Mutating a nanobody against a halobacterial BsuPI domain protein

The target is an intracellular proteinase inhibitor BsuPI domain-containing protein from Halobacteria, possibly just one domain of it.

Target sequence: MALEGRLDATVSSDAAGSDTVALAFTVRNEGSETETLRFSDACKAEFVVQEEGREVWRYTDGRMFAQMLSAEELDPDEETTYEAAWEEPQSGEFTVVAELQARETTCEARTELTV

Starting nanobody (VHH), 126 residues: QVQLVESGGGLVQPGGSLRLSCAASGFTFSDYGMNWVRQPPGKGLEWVSGISADSNDTTYADSVEGRFTIIRDNDKKMVYLQMTSLKTEDTAVYYCAKDSEPSEEPGGEVDLNTSEGQGTQVTVSS

Predicted complex (target, then binder):
């Protein structure tokens, strides 16, 4: 695979004590040729939070995305970032997994998170 | 408060036509893309079609492309779904919904909280 993924997860709290986890999934083309990322709908990346292997949150649960065919080109060394937020997270230690939703191309990243 | 009121449903035979209407209020209509969503009997919601805020871009689910046309009128704050060549699998309650965020582009996350109205029933049966 020419694509390399990185996932950043950052916990923030508001004054009322409500937490939000900001997720940023960055995909970089580490190959020597332009990669075309083709998408079937507006959800370009999936995010899943797991606790000891059990899924506790999924970005697409309860969401609906318009079906829109699109393509993004990623030249060598270029990168693109997909963002999501896990609102009102439970406390604990988690693994977060992000996965590119391109039709013919895969890219995944993982990070550990304490809330 | 956002309100979307659907109308125009009815009973039609396979191959028939209907035009659904959606009257919008409670938000800056011309800033948002709009969508049609449907709920077939005993099933969850499925996205049907979307149109950009400026009407220049439209998108359709594969199952309806070529048969349905989405139209909007920003002056009247109306969205329409012109349905032709109707099939029994098109039987559903139809709702309109705005995009979650303002945008000039079609395609995005649908604000499903705005699809909590009555909807309009379309029944396609011999």
């Amino acid at each position: 695979m020419a694509l390399e993924g990185r996932l950043d997860a950052t916990v923030s709290s508001d004054a009322a004590g409500s937490d939000t986890v900001a997720l940023a999934f960055t995909v970089r083309n580490e190959g020597s040729e332009t990669e075309t990322l083709r998408f079937s709908d507006a959800c370009k990346a999936e995010f899943v939070v797991q606790e000891e292997g059990r899924e506790v949150w999924r970005y697409t649960d309860g969401r609906m995305f318009a079906q829109m065919l699109s393509a993004e080109e990623l030249d060598p060394d270029e990168e693109t970032t997909y963002e999501a937020a896990w609102e009102e997270p439970q406390s604990g230690e988690f693994t977060v997994v992000a996965e590119l939703q391109a039709r013919e191309t895969t890219c995944e990243a993982r990070t550990e998170l304490t809330v | 408060q956002v309100q979307l009121v659907e109308s125009g449903g009815g009973l039609v035979q396979p191959g028939g036509s209907l035009r659904l209407s959606c009257a919008a209020s409670g938000f800056t209509f011309s800033d948002y893309g709009m969508n049609w969503v449907r709920q077939p009997p005993g099933k969850g919601l499925e996205w049907v079609s979307g149109i950009s805020a400026d009407s220049n871009d439209t998108t359709y689910a594969d199952s309806v492309e070529g048969r349905f046309t989405i139209i909007r009128d920003n002056d009247k704050k109306m969205v329409y779904l012109q349905m032709t060549s109707l099939k029994t699998e098109d039987t559903a309650v139809y709702y309109c919904a705005k995009d979650s965020e303002p945008s000039e582009e079609p395609g995005g996350e649908v604000d499903l909280n705005t699809s909590e109205g009555q909807g309009t029933q379309v029944t396609v049966s011999s």

The site on the target consists of strand residues R63, M64 and F65 and loop residues A42, Y59, G62, A66, Q67 and M68. Numbering is sequential along each chain, with no antibody scheme. Every structure and outcome here is a computational prediction, and none comes from an assay.

At the start, the binder's G108 and V110, in its long CDR3 loop, form backbone hydrogen bonds with target A66 and M64, respectively. Binder V37, W47, V110 and L112 gather around that methionine. Each variant mutates the incumbent, the best binder so far.

1. Binder P106 grazes target M68, while E109 lies against target R63 and F65 and forms a salt bridge with the arginine. Do P106F and E109I compromise recognition of the target? Result: No, predicted recognition improves, and this variant becomes the incumbent. F106 rests on target A66 and M68, and I109 keeps F65 but gives up R63. Binder L112 gains contact with target G62 and R63, including a backbone hydrogen bond to G62, while V110 loses its packing against M64. Added nonpolar contact may outweigh the lost salt bridge, though neither mutation can be credited alone.

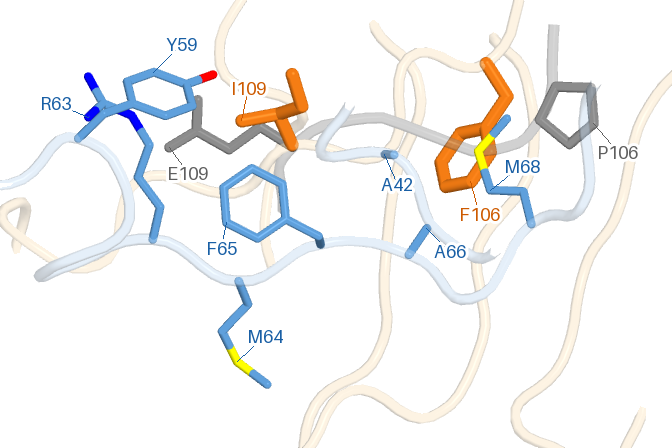
E109I and P106F near target R63, F65, A66 and M68, with old side chains gray, new ones orange and target residues blue. Dashes in these pictures mark polar contacts in a single prediction; the description keeps to bonds found in a majority of the models.

2. Binder F106 covers target A66 and M68, and N113 just reaches target G62. Could F106T with N113T cost the binder some of its grip? Result: Yes, the modelled grip loosens, and the incumbent stays. T106 only brushes M68 and T113 remains marginal, although binder V110 regains its packing against target M64. Losing the broad aromatic surface is a plausible cause, but the two mutations are not separated.

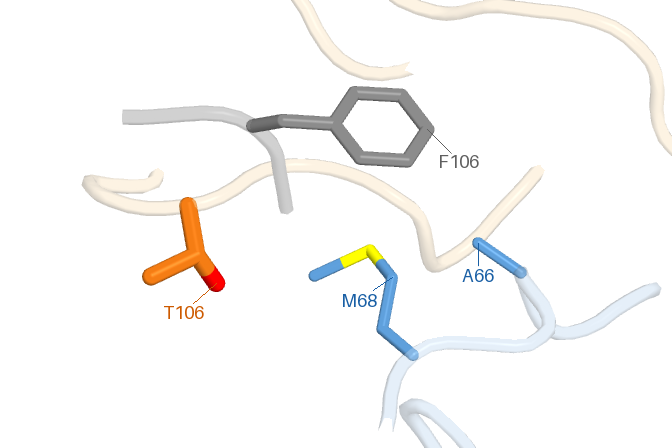
F106T beside target A66 and M68.

3. Binder G108 hydrogen-bonds to the backbone of target A66. L112 does the same with target G62 and lies along G62, R63 and M64. Can I order G108N with L112G without worrying about losing binding? Result: No, predicted binding drops sharply, and both are discarded. No reliable bound arrangement emerges. Crowding at 108, loss of the leucine side chain, or both could be responsible.

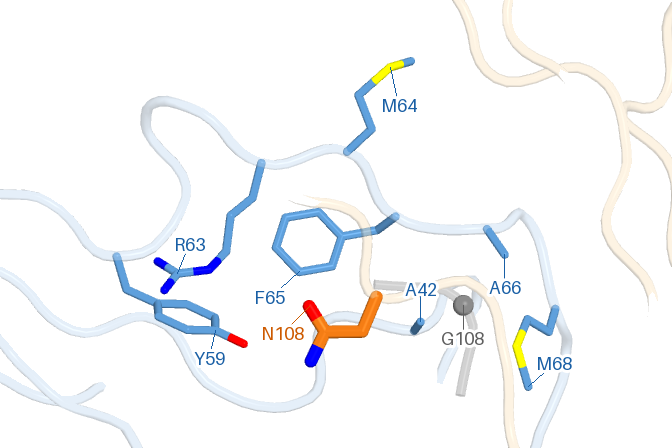
G108N, with the variant laid onto the incumbent's pose, near target A42, F65, A66 and M68.

4. Binder G108 meets target A66 backbone to backbone. Does G108Q alone damage binding? Result: It does; computed binding suffers badly, and glycine stays. The binder cannot be placed with confidence. Glycine lets a backbone approach closely and adopt unusual angles, and this position may need either property.

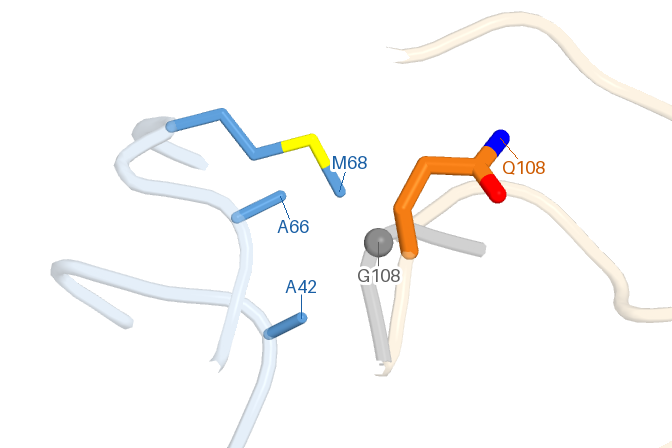
G108Q beside target A42, A66 and M68.

5. Binder T59 now lightly touches target Q67, and G108 bonds to target A66. With T59V and G108N, would the binder hold on more firmly? Result: No, it is predicted to hold far less firmly, and the incumbent stands. The pose is too uncertain to read. Losing glycine could account for this, so the effect of T59V remains unknown.

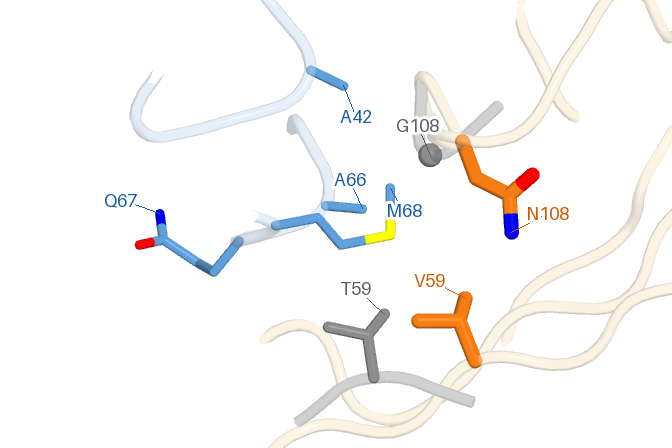
G108N and T59V with target A42, A66, Q67 and M68.

6. The ring of binder F106 spans target A66 and M68. Does F106V compromise recognition? Result: Yes, predicted recognition is compromised, so phenylalanine stays. V106 keeps M68 but loses A66, and a renewed contact between binder T59 and target M68 does not compensate. Valine is nonpolar too, but seems too short to cover the patch.

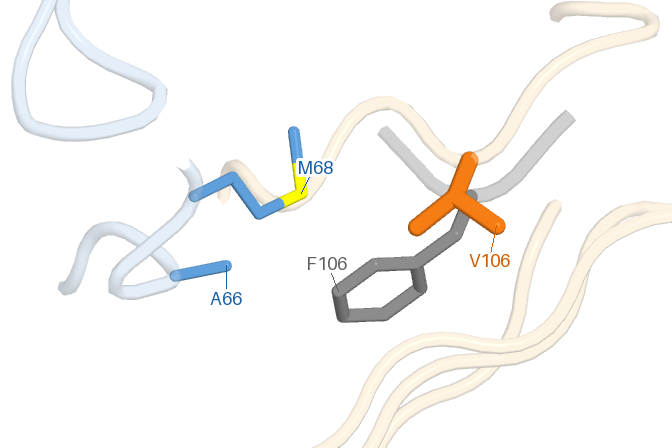
F106V beside target A66 and M68.

7. Binder F106 leans on target A66 and M68, next to the bond from G108 to A66. Could F106W with G108F weaken the grip? Result: Yes, the expected grip loosens greatly, and neither is kept. The model finds no convincing complex. Since replacing glycine alone can do this, the variant says little about tryptophan at 106.

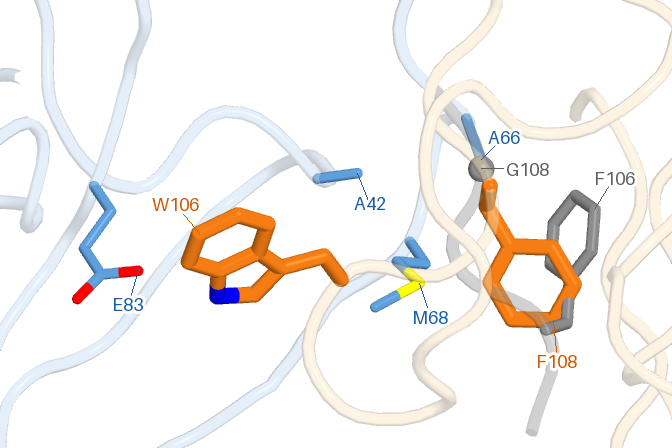
G108F and F106W with target A42, A66, M68 and E83.

8. Binder G107 skims target A42 and M68. Can I order G107S without fear of losing binding? Result: Yes, binding is predicted to hold about steady, though the incumbent is retained. S107 touches the same residues just as lightly, and binder V110 settles against target M64 again. Position 107 apparently has room for a side chain.

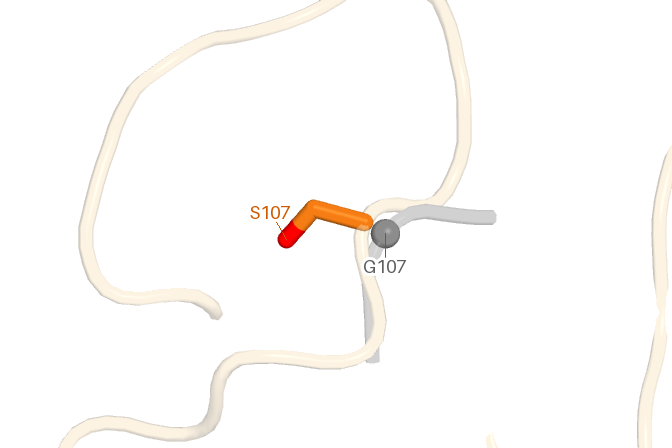
G107S, with no target residue close enough to be drawn.

9. Binder N113 makes only glancing contact with target G62. Does N113Y damage binding? Result: It doesn't; computed binding is stable, and the incumbent carries on unchanged. Y113 lies more fully against G62, but the extra contact brings no clear benefit, perhaps because it sits at the rim of the interface.

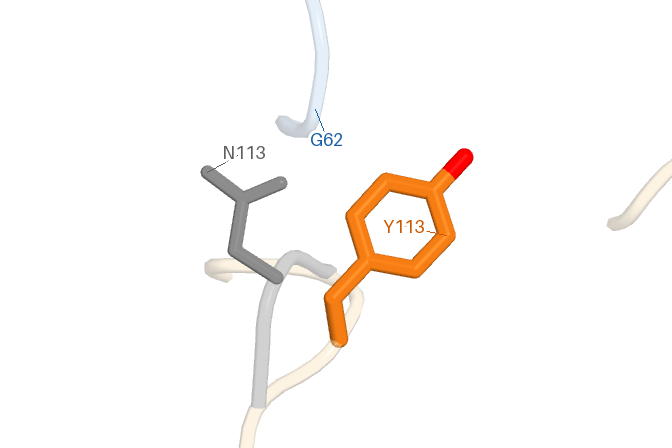
N113Y beside target G62.

10. Binder V110 shares a backbone hydrogen bond with target M64 but does not pack against it. With V110I, would the binder hold on more firmly? Result: Yes, more firmly in the prediction, making this the new incumbent. I110 keeps the bond and also presses against M64. Isoleucine preserves valine's branching next to the backbone, which suits an extended chain, and its extra carbon probably fills a small gap.

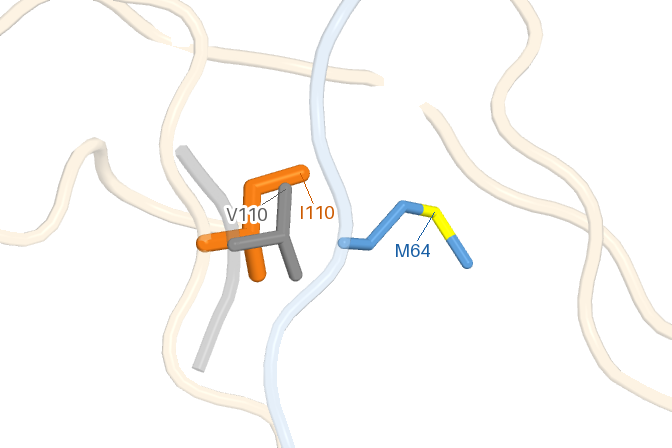
V110I beside target M64.

11. Binder I110 now engages target M64 through both backbone and side chain. Does I110F compromise recognition? Result: Yes, predicted recognition is severely compromised, and isoleucine stays. F110 retains both interactions, and binder D111 even gains a salt bridge with target R63, so the contacts do not explain the drop. A rigid ring may fit this space poorly.

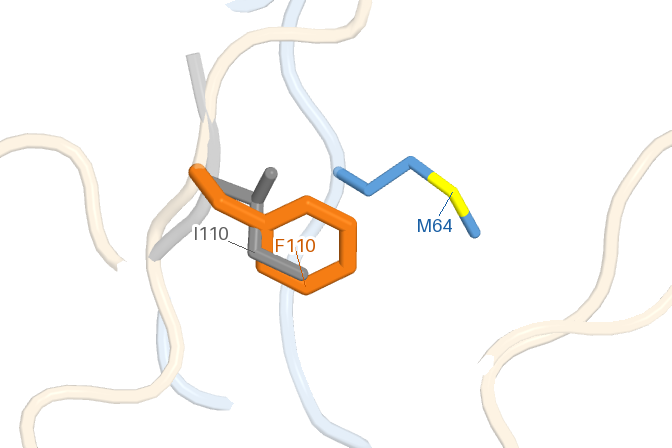
I110F beside target M64.

12. Binder I109 sits on target F65, while I110 bonds to and nestles against target M64. Could I109F with I110L cost the binder some grip? Result: Yes, the modelled grip is much looser, and the pair is dropped. There is no trustworthy pose to inspect. Both mutations remove branching next to the backbone, which might unsettle this stretch, but their effects cannot be separated.

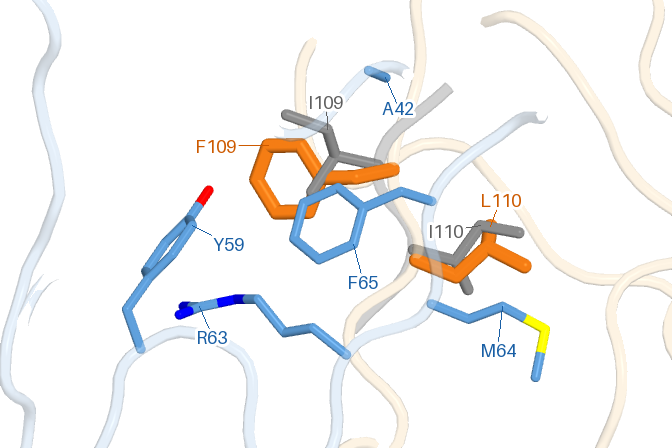
I109F and I110L with target A42, Y59, R63, M64 and F65.

13. Binder I109 has target F65 as its packing partner. Can I order I109W alone without risking binding? Result: No, binding is expected to fall steeply, so the incumbent remains. W109 reaches target R63 as well as F65, leaving no missing contact to explain the loss. The bulky indole may strain the neighboring backbone pairing.

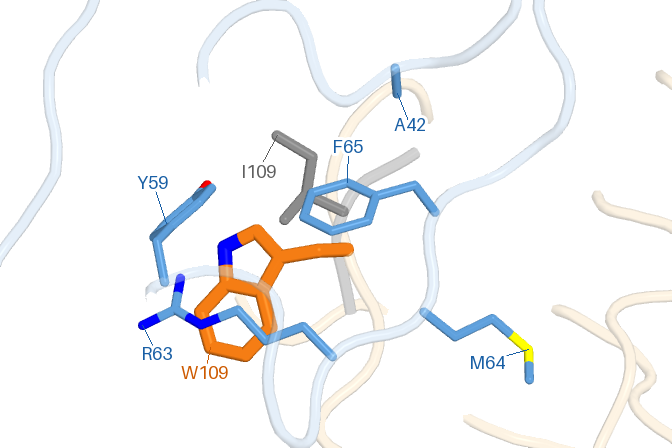
I109W with target A42, Y59, R63, M64 and F65.

14. Binder I110 and L112 both touch target M64 and bond to the target backbone, with L112 also lying along G62 and R63. Do I110S and L112W damage binding? Result: They do; predicted binding suffers heavily, and both are rejected. The binder's placement becomes uncertain. A small polar residue and a very large aromatic one could each spoil the fit around M64.

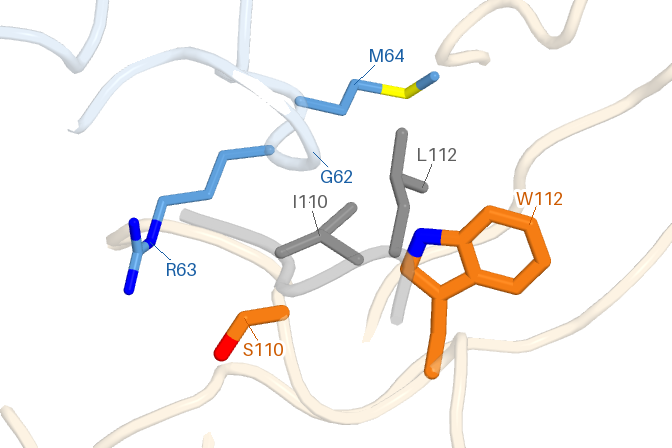
L112W and I110S, with the variant laid onto the incumbent's pose, near target G62, R63 and M64.

15. Binder I109 offers target F65 a compact nonpolar surface. With I109Y, would the binder hold on more firmly? Result: No, far less firmly by the model's estimate, and isoleucine is kept. Y109 contacts target R63 and F65, and binder T59 picks up target M68. However, target A66 loses both its contact with F106 and its hydrogen bond to G108. This suggests that making room for a large ring disturbs the nearby loop.

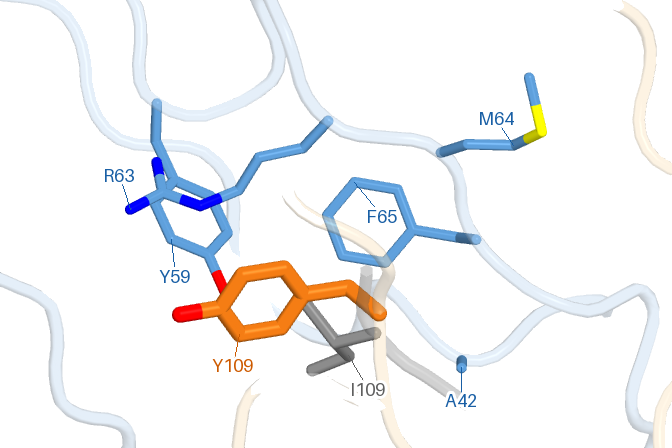
I109Y with target A42, Y59, R63, M64 and F65.

16. Binder I109 meets target F65, while L112 bonds to target G62 and runs along G62, R63 and M64. Do I109T and L112F compromise recognition? Result: Yes, computed recognition is much poorer, and the incumbent holds. T109 still meets F65, and F112 keeps the backbone bond but packs only against M64. Added polarity at 109, poorer packing at 112, or both may be to blame.

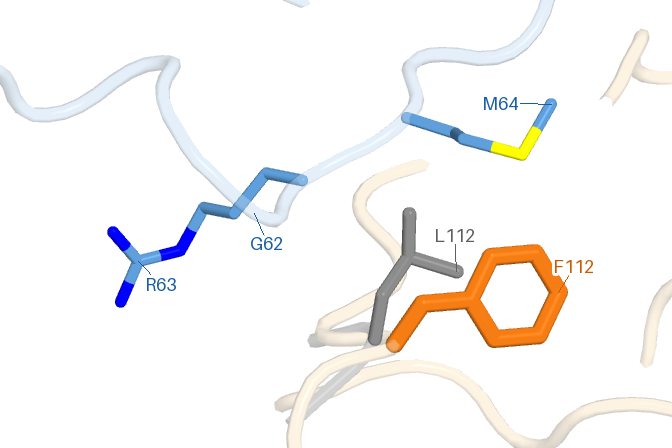
L112F with target G62, R63 and M64.

17. Binder G108 still pairs with the backbone of target A66. Could G108Y cost the binder some of its grip? Result: Yes, the predicted grip loosens drastically, and glycine remains. As with every other replacement here, no dependable pose appears. Polar and aromatic side chains fare alike, which points to a limit on space or backbone shape.

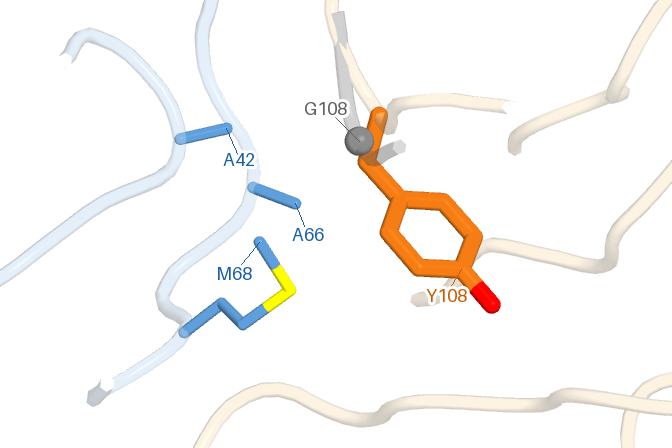
G108Y beside target A42, A66 and M68.

18. Binder A53 has no consistent contact with the target, and G107 only brushes target A42 and M68. Can I order A53P with G107Q without worrying about losing binding? Result: Yes, binding is predicted to improve, and this variant becomes the incumbent. P53 and Q107 have essentially the same contacts as their predecessors, leaving the gain unexplained. Either might reduce loop flexibility, but neither is tested alone.

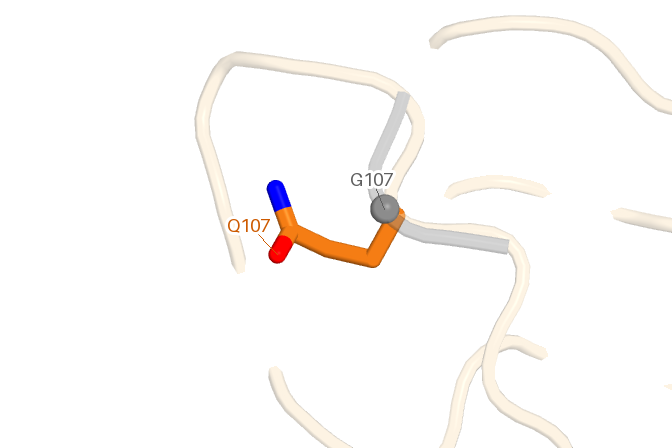
G107Q, with no target residue near enough to be drawn.

The best design overall is variant 18, which carries A53P, P106F, G107Q, E109I and V110I. Its predicted binding is far better than the starting nanobody's, and its interface is modelled with moderate confidence.

Final sequence: QVQLVESGGGLVQPGGSLRLSCAASGFTFSDYGMNWVRQPPGKGLEWVSGISPDSNDTTYADSVEGRFTIIRDNDKKMVYLQMTSLKTEDTAVYYCAKDSEPSEEFQGIIDLNTSEGQGTQVTVSS

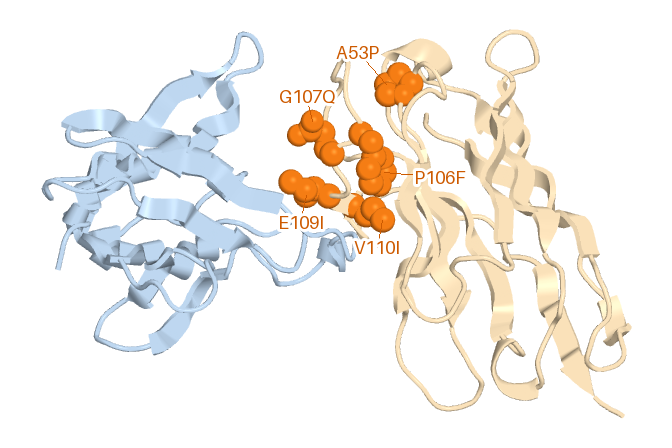
The whole final complex, with the target pale blue, the binder pale orange and the side chains that differ from the start as orange spheres.

What does this target want from a binder? The predictions favor a loop that pairs with its backbone, with binder G108 bonded to target A66, I110 to M64 and L112 to G62. Target M64 is the nonpolar center, surrounded by binder V37, L45, W47, I110 and L112. Binder W47 also contacts target A66 and Q67, and binder D62 hydrogen-bonds to Q67, although no variant tests these framework residues.

Along the binder's loop, the predictions favor phenylalanine at 106 to span target A66 and M68, glycine at 108, and compact, branched isoleucines at 109 and 110 against target F65 and M64. Leucine is the safest choice at 112, though it is only ever replaced alongside another mutation. Positions 107 and 113 look more tolerant, and P53 and Q107 are supported only as a pair.

The predictions argue against any side chain at 108, small residues at 106, and aromatic rings at 109 or 110. In the middle of this interface, a residue that fits and preserves the backbone pairing is expected to bind better than a larger one that touches more of the target.